Designing an antibody against a DUF5655 domain-containing protein

The surface this antibody Fv covers on its target, a DUF5655 domain-containing protein from Bacillaceae, is made mostly of loops. It is rich in arginine and lysine, with a few glutamates and some exposed hydrophobic side chains among them.

Target sequence: MKYKSVEEIFPLMKDELNRKMAKKIYYFIEENFTDIENVSLRRCISIAKKGFIKFATITPENGNSLLLHFPSEIRDNLLTQKEKFSVQYEKPKRELYINQINIPFAYIHDVNELYNLLKIAFDNPRRIRNKS

Starting design: VH: QVQLVQSGAEVKKPGASVKVSCKAFGYNFLKSIIHWVRQAPGQGLEWVGWIIISNGKTNYAQKFQGRVTMTRDTSISTAYMELSRLRSDDTAVYYCARSYVDYRDLDIWGQGTMVTVSS VL: DIQMTQSPSSVSASVGDRVTIACRASESIMDDLNWYQQRPGKAPQLLIYAAFYLNSGVPSRFSGSGSGTDFTLTINSLQPEDFATYYCQQSYDDPWTFGGGTKLEIK

Co-folded model of the target and the binder:
């Protein structure tokens, strides 16, 4: 691993507002969900329920974004239900990224708005193959 | 059980076309993307393109634009790659490989189809 | 296109050795990095996906690490069946490019 802690990743956000939002999102996730671990500490923070593939990623890419990860069926359903959530989210630009939604930090006014989407991601993680 | 089975070896002359088939067994073909990857003798792996089986959308490496066509027939769980205007440097083993829903890797590969282009 | 650079291009090793193979991407690919094993005359087989998860049936002596641009495949205690060519491959963006390969030969 290139970095030892999440505190080394926050400075990769380009400006102060984005660094503060990244910290708020990370600690909001830590406060609300148990049995989680960081699975990538390079240029982003990817967070997984233990024994599963990541459900969330905090990244400097795409103008500083929270990515939420889902099985494709659930992701596609969420793209048809945007009006049910107080935070706006987008489909990824990359065609084969069928398992995620993007939430630019600019769309987040209060991290509490993220709870329902985060819970759906946390409750529906993709399985690691050979975990039998 | 889950497997991809490809059509047999082909010998072609420069300027001809070849169409390789890739039949899927043991899984829901519609939930996959079929990638085509080639390997010239003694060389590494080169990505040719993909086809999304559910809707037929394709994306090809720039090198092959205008010469490659990927199709599928969902009624017989088969993908196809056709390469036209063949030249000697197209001599390679052509593999199909699947990317399955919810994963970003190539977890099942066909056995490969040798295409030899010689005068 | 994202370029994938593998090193070394070949390595000689003995049964029981520990071998490390490096892969570097020309830009960040996060953890969208896969490793494949190819025995002579055979199709490639998926070994590791998402930088560090073992595919079904892959022995625990294989491990992957890295994210962003720098990745490694490690084989602890080489076995005779491990002598093959190894490829890394990014699945972050089209085209899904491969590294040049690392041939692992018996000393």
């Amino acid at each position: 691993m290139k970095y030892k802690s999440v505190e080394e990743i926050f400075p990769l956000m380009k400006d102060e507002l984005n660094r503060k939002m990244a910290k708020k999102i990370y600690y909001f996730i830590e406060e609300n969900f148990t049995d989680i671990e960081n699975v990538s500490l390079r240029r982003c923070i990817s967070i997984a329920k233990k024994g599963f593939i990541k459900f969330a990623t905090i990244t400097p890419e795409n103008g500083n974004s929270l990515l939420l990860h889902f099985p494709s069926e659930i992701r596609d359903n969420l793209l048809t239900q945007k009006e049910k959530f107080s935070v706006q989210y987008e489909k990824p630009k990359r065609e084969l990224y069928i398992n995620q939604i993007n939430i630019p930090f600019a769309y987040i006014h209060d991290v509490n708005e993220l709870y329902n989407l985060l819970k759906i991601a946390f409750d529906n993680p993709r399985r690691i193959r050979n975990k039998s | 059980q889950v497997q991809l089975v490809q059509s047999g070896a082909e010998v072609k002359k420069p300027g001809a076309s070849v169409k390789v088939s890739c039949k899927a067994f043991g899984y829901n073909f519609l939930k996959s993307i079929i990638h085509w990857v080639r390997q010239a003798p003694g060389q590494g792996l080169e990505w040719v393109g993909w086809i999304i089986i559910s809707n037929g959308k394709t994306n090809y490496a720039q090198k092959f634009q205008g010469r490659v066509t990927m199709t599928r027939d969902t009624s017989i769980s088969t993908a196809y790659m056709e390469l036209s205007r063949l030249r000697s440097d197209d001599t390679a083993v052509y593999y199909c490989a699947r990317s399955y829903v919810d994963y970003r890797d190539l977890d099942i590969w066909g056995q490969g189809t040798m295409v030899t282009v010689s005068s | 296109d994202i370029q994938m650079t593998q090193s070394p291009s070949s390595v000689s090793a003995s049964v029981g050795d520990r071998v490390t193979i490096a892969c570097r991407a020309s830009e960040s690919i996060m953890d969208d990095l896969n490793w494949y094993q190819q025995r002579p005359g055979k199709a490639p087989q998926l070994l590791i996906y998402a930088a560090f998860y073992l595919n079904s049936g892959v022995p625990s002596r294989f491990s992957g690490s890295g994210s962003g641009t720098d990745f490694t495949l490690t084989i602890n205690s080489l076995q005779p069946e491990d002598f093959a060519t190894y490829y890394c491959q990014q699945s972050y963006d089209d085209p899904w490019t491969f590294g040049g390969g690392t041939k692992l030969e018996i000393k």

All structures and shifts in binding described here come from computation, not from experiment. Residues are numbered sequentially along each chain, not by an antibody scheme, and the binder's are marked heavy or light.

In the starting model, heavy I33, W50, I52 and R104 gather around target L96 together with light W96. Near the target's C terminus, R129 forms salt bridges with heavy D105 and D107.

What happens with heavy Y103→I, in CDR-H3?

Prediction: The modelled interface deteriorates sharply. The tyrosine hydrogen-bonds to the backbone of target R127 and lies against target R129. Isoleucine has neither a hydroxyl for that bond nor a flat ring to set beside an arginine, which may account for the loss. The variant cannot be placed reliably on the target, so its own contacts are unknown. The starting design stays.

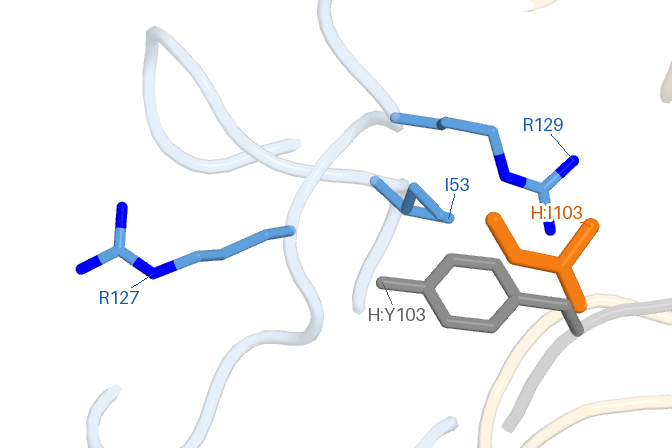
Heavy Y103→I, with the old side chain in gray, the new one in orange, and target I53, R127 and R129 in blue. Dashes in these pictures mark polar contacts in a single prediction; the text counts only contacts that most of the models share.

How does the design respond to heavy Y103→Q / light F52→V, in CDR-H3 and CDR-L2?

Prediction: There is a large deterioration in the modelled interface, and neither change is kept. Glutamine rests against target R129 and hydrogen-bonds to it, but the bond to the backbone of target R127 is gone, and heavy D107 no longer packs against R129. Light F52 only grazes target V39, and valine there makes no lasting contact. The two changes cannot be separated, though both variants lacking heavy Y103 fare badly, which suggests that the tyrosine matters.

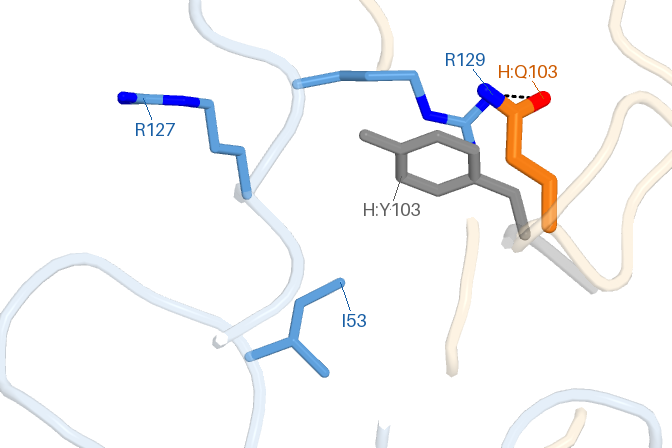
Heavy Y103→Q, shown with target I53, R127 and R129.

What does light N55→D do in CDR-L2?

Prediction: The modelled interface holds about level. Asparagine brushes target R129, whereas aspartate forms a salt bridge with target K131. An acid suits this basic stretch, but the pairing may only repay the cost of drawing the charges out of water. The asparagine stays.

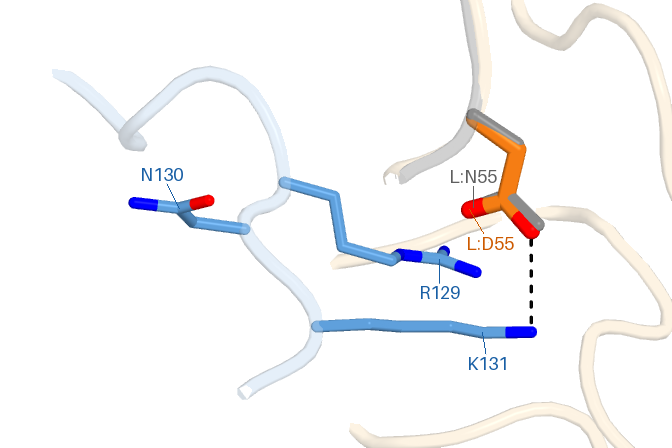
Light N55→D beside target R129, N130 and K131.

What about light L54→H, in the same loop?

Prediction: The modelled interface is essentially unchanged, and leucine is retained. Neither side chain keeps a contact with the target. Elsewhere, light D32 gains packing against target Y97 while light S67 loses its packing against target R42, shifts that may offset each other.

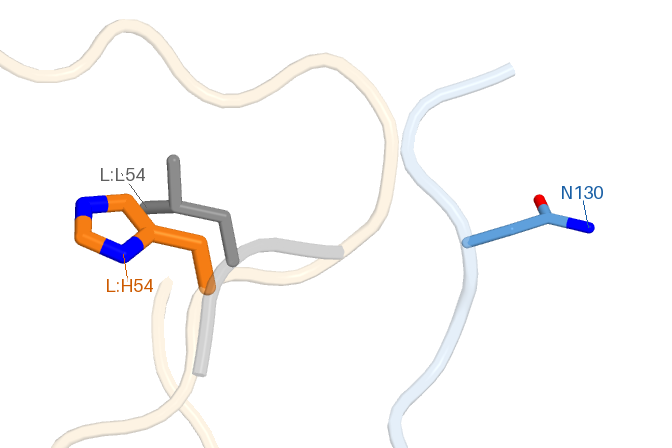
Light L54→H, drawn with target N130.

What follows from light D32→R / light S56→T, in CDR-L1 and CDR-L2?

Prediction: The modelled interface deteriorates severely, and the pair is set aside. Beforehand, light D32 hydrogen-bonds to target Y97, and light S56 skims target R129 and N130. Afterwards, no dependable bound arrangement emerges. Replacing a short acid with a long positive side chain near a basic surface seems the likelier cause, but neither change is tested alone.

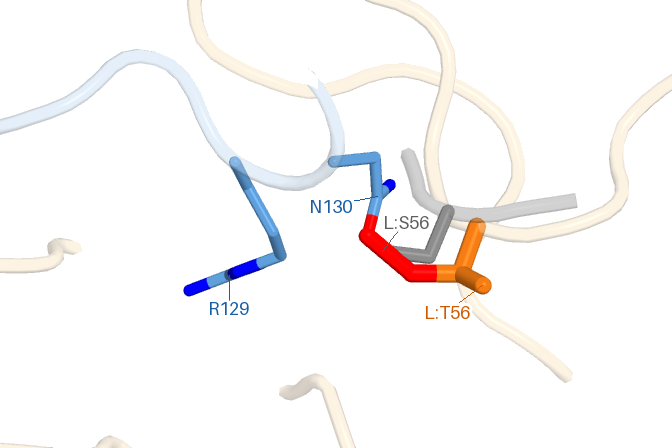
Light S56→T with target R129 and N130.

How does light D31→Y, in CDR-L1, fare?

Prediction: This single change makes the modelled interface deteriorate greatly. The aspartate forms a salt bridge with target K54, and the tyrosine variant gives no trustworthy model of the complex. Loss of the charge pair is a plausible reason, perhaps compounded by the bulk of the ring. The starting design is still the best design so far.

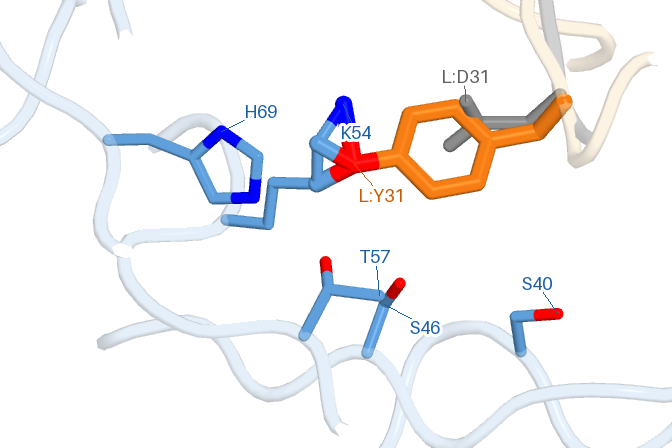
Light D31→Y among target S40, S46, K54, T57 and H69.

What is the effect of heavy S99→N, in CDR-H3?

Prediction: The modelled interface improves. Serine has no stable contact with the target, while the longer asparagine just reaches target L96. It may help enclose that leucine or support the shape of CDR-H3, though so faint a contact is not a full explanation. This variant becomes the best design so far.

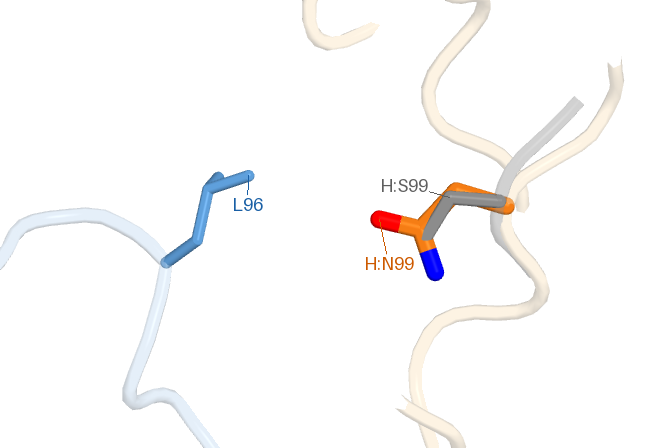
Heavy S99→N near target L96.

With that asparagine in place, what does the neighbouring change heavy Y100→H do?

Prediction: Again the modelled interface improves, and the histidine is carried forward. Neither ring has a persistent contact with the target. Next door, however, heavy V101 now packs against target S72 and uses its backbone to hydrogen-bond to target N99. The backbone of light L54 also gains a bond to target N130, while light F52 loses packing against target V39. The benefit appears indirect, perhaps arising from how CDR-H3 settles.

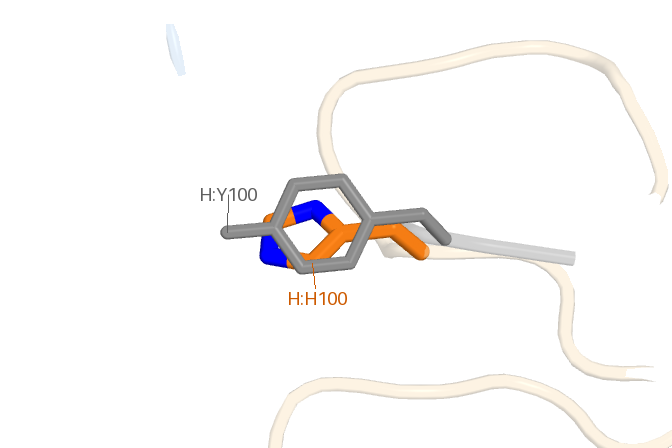
Heavy Y100→H, with no target residue near enough to draw.

What comes of light F52→Q / light P95→A, in CDR-L2 and CDR-L3?

Prediction: Together they improve the modelled interface, and both join the best design so far. Glutamine lightly touches target V39 and S40, where phenylalanine grazes only V39. Neither proline nor alanine engages the target, but the adjacent light D94 now packs against target R94 and E95 and hydrogen-bonds to the backbone of E95. Meanwhile, the backbones of light L54, N55 and S56 lose their bonds to target N130. Removing proline's constraint may let CDR-L3 fit more closely, although the credit cannot be assigned to either change.

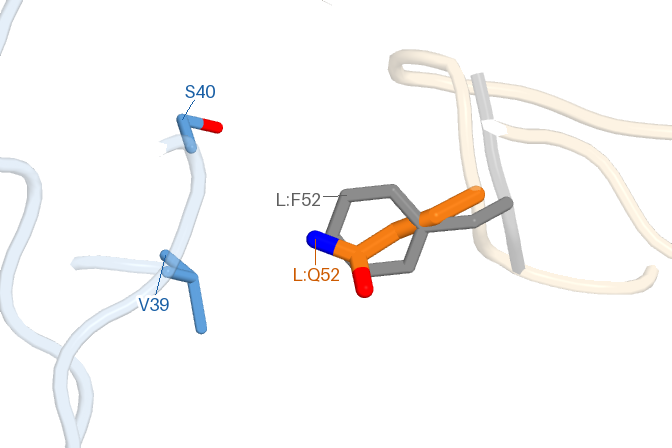
Light F52→Q alongside target V39 and S40.

How does light N55→D behave in this altered background?

Prediction: The modelled interface neither improves nor deteriorates appreciably. Asparagine makes glancing contact with target R129, and aspartate does the same with target R129 and N130, this time without a salt bridge to target K131. The extra charge brings no clear benefit in either background and is not adopted.

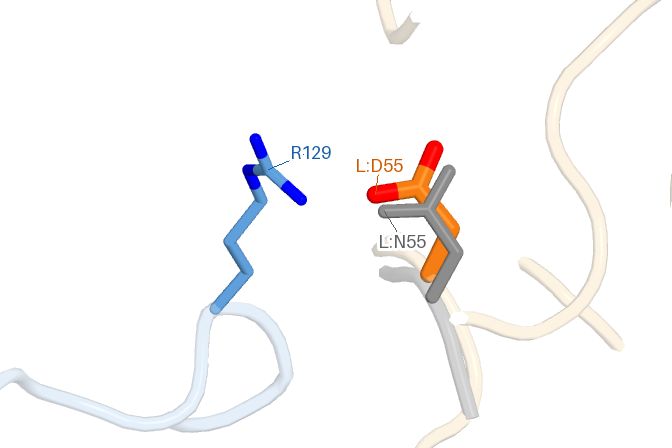
Light N55→D, shown with target R129.

And light S56→D, one position along?

Prediction: The modelled interface comes out much the same, so serine remains. In the best design so far, it packs against target N130 and hydrogen-bonds to that residue's backbone. Aspartate only brushes target R129 and N130. General attraction to the basic tail might make up for the lost bond, but the contacts alone do not explain the even result.

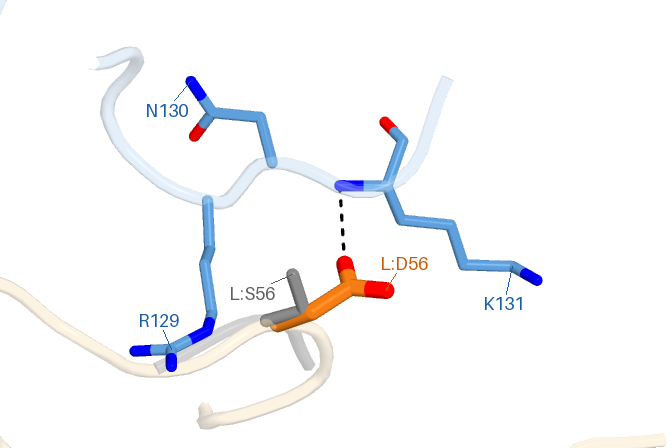
Light S56→D next to target R129, N130 and K131.

What happens with light D31→L / light D93→Y, in CDR-L1 and CDR-L3?

Prediction: The modelled interface deteriorates by a wide margin, and both aspartates stay. Two salt bridges, light D31 with target K54 and light D93 with target R94, give way to packing, leucine against target L41 and tyrosine against target R94. Hydrogen bonds from light S28 to target E61 and from light D32 to target Y97 also disappear, although heavy D102 gains one to target N99. Packing seems a poor substitute for charge pairing here. The result agrees with the earlier replacement of light D31, but the share owed to light D93 is unknown.

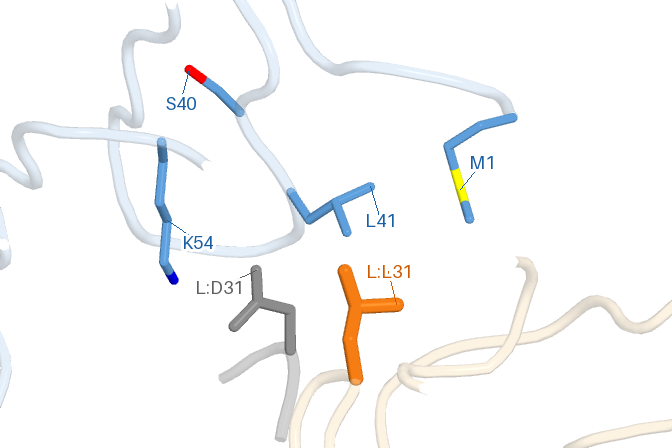
Light D31→L with target M1, S40, L41 and K54.

What does heavy L30→T do in CDR-H1?

Prediction: It leaves the modelled interface about where it was. Neither residue holds a contact with the target. Light S56 picks up a hydrogen bond to the backbone of target R129, with no evident overall benefit, and the change is not kept.

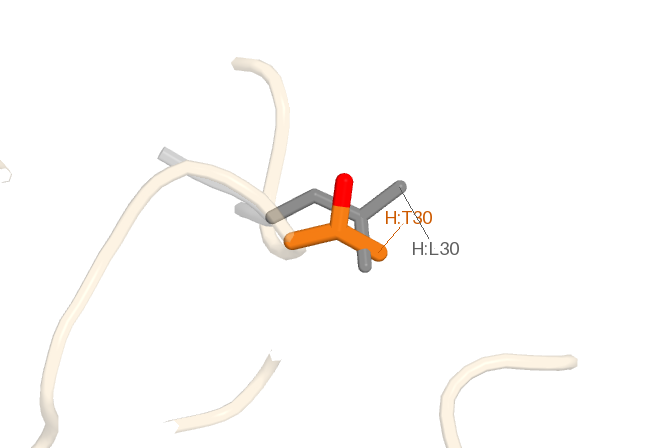
Heavy L30→T, with no target residue within drawing range.

How does the design respond to light S91→A, in CDR-L3?

Prediction: The modelled interface shows no real change, and serine is retained. It sits at the edge of contact with target Y97, and alanine loses even that. The hydroxyl appears to contribute little.

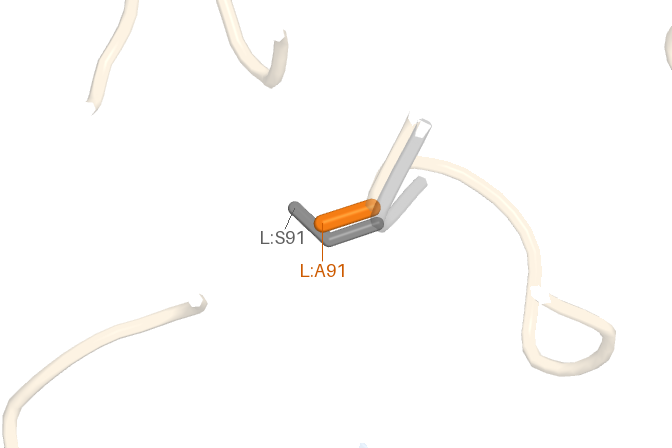
Light S91→A, with no target residue close enough to show.

The best design overall carries heavy S99→N / heavy Y100→H / light F52→Q / light P95→A. Its modelled interface improves greatly on the starting one, and the complex is predicted with confidence.

Final design: VH: QVQLVQSGAEVKKPGASVKVSCKAFGYNFLKSIIHWVRQAPGQGLEWVGWIIISNGKTNYAQKFQGRVTMTRDTSISTAYMELSRLRSDDTAVYYCARNHVDYRDLDIWGQGTMVTVSS VL: DIQMTQSPSSVSASVGDRVTIACRASESIMDDLNWYQQRPGKAPQLLIYAAQYLNSGVPSRFSGSGSGTDFTLTINSLQPEDFATYYCQQSYDDAWTFGGGTKLEIK

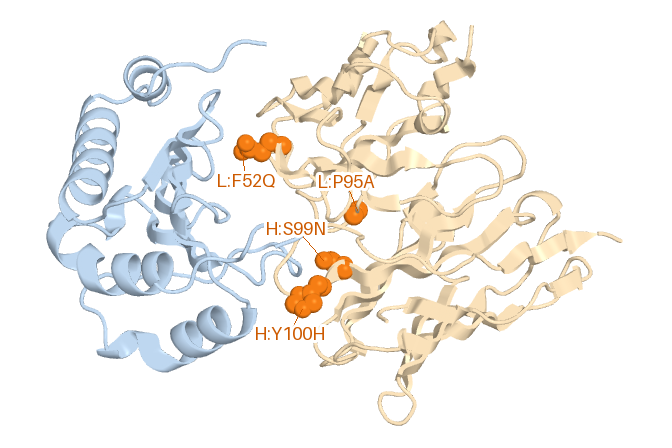
The whole final complex, with the target in pale blue, the binder in pale orange and the side chains that differ from the start as orange spheres.

What does this target want from a binder?

The predictions favor a hydrophobic enclosure for target L96, supplied by heavy I33, W50 and I52 and light W96, with heavy R104 and light Y92 against target Y97. Around it they favor complementary charges: light D31 at target K54, light D93 at target R94, and heavy D105 and D107 at target R129. Heavy K31 and K57 pair with target E73 and E95, respectively. Most of these positions are never varied, so their roles rest on modelled contacts. Hydrogen bonds complete the fit, notably from heavy D102 to target S72, heavy Y103 to the backbone of target R127, and light D32 to target Y97.

The predicted gains come from positions with little direct contact: asparagine at heavy 99, histidine at heavy 100, and glutamine at light 52 together with alanine at light 95. Some may work by positioning neighbours such as heavy V101 and light D94. Extra acids at light 55 or 56 bring no clear gain. The predictions argue against replacing the tyrosine at heavy 103 or the aspartate at light 31 and, on the evidence of paired changes only, against bulky or positive replacements for the aspartates at light 32 and 93.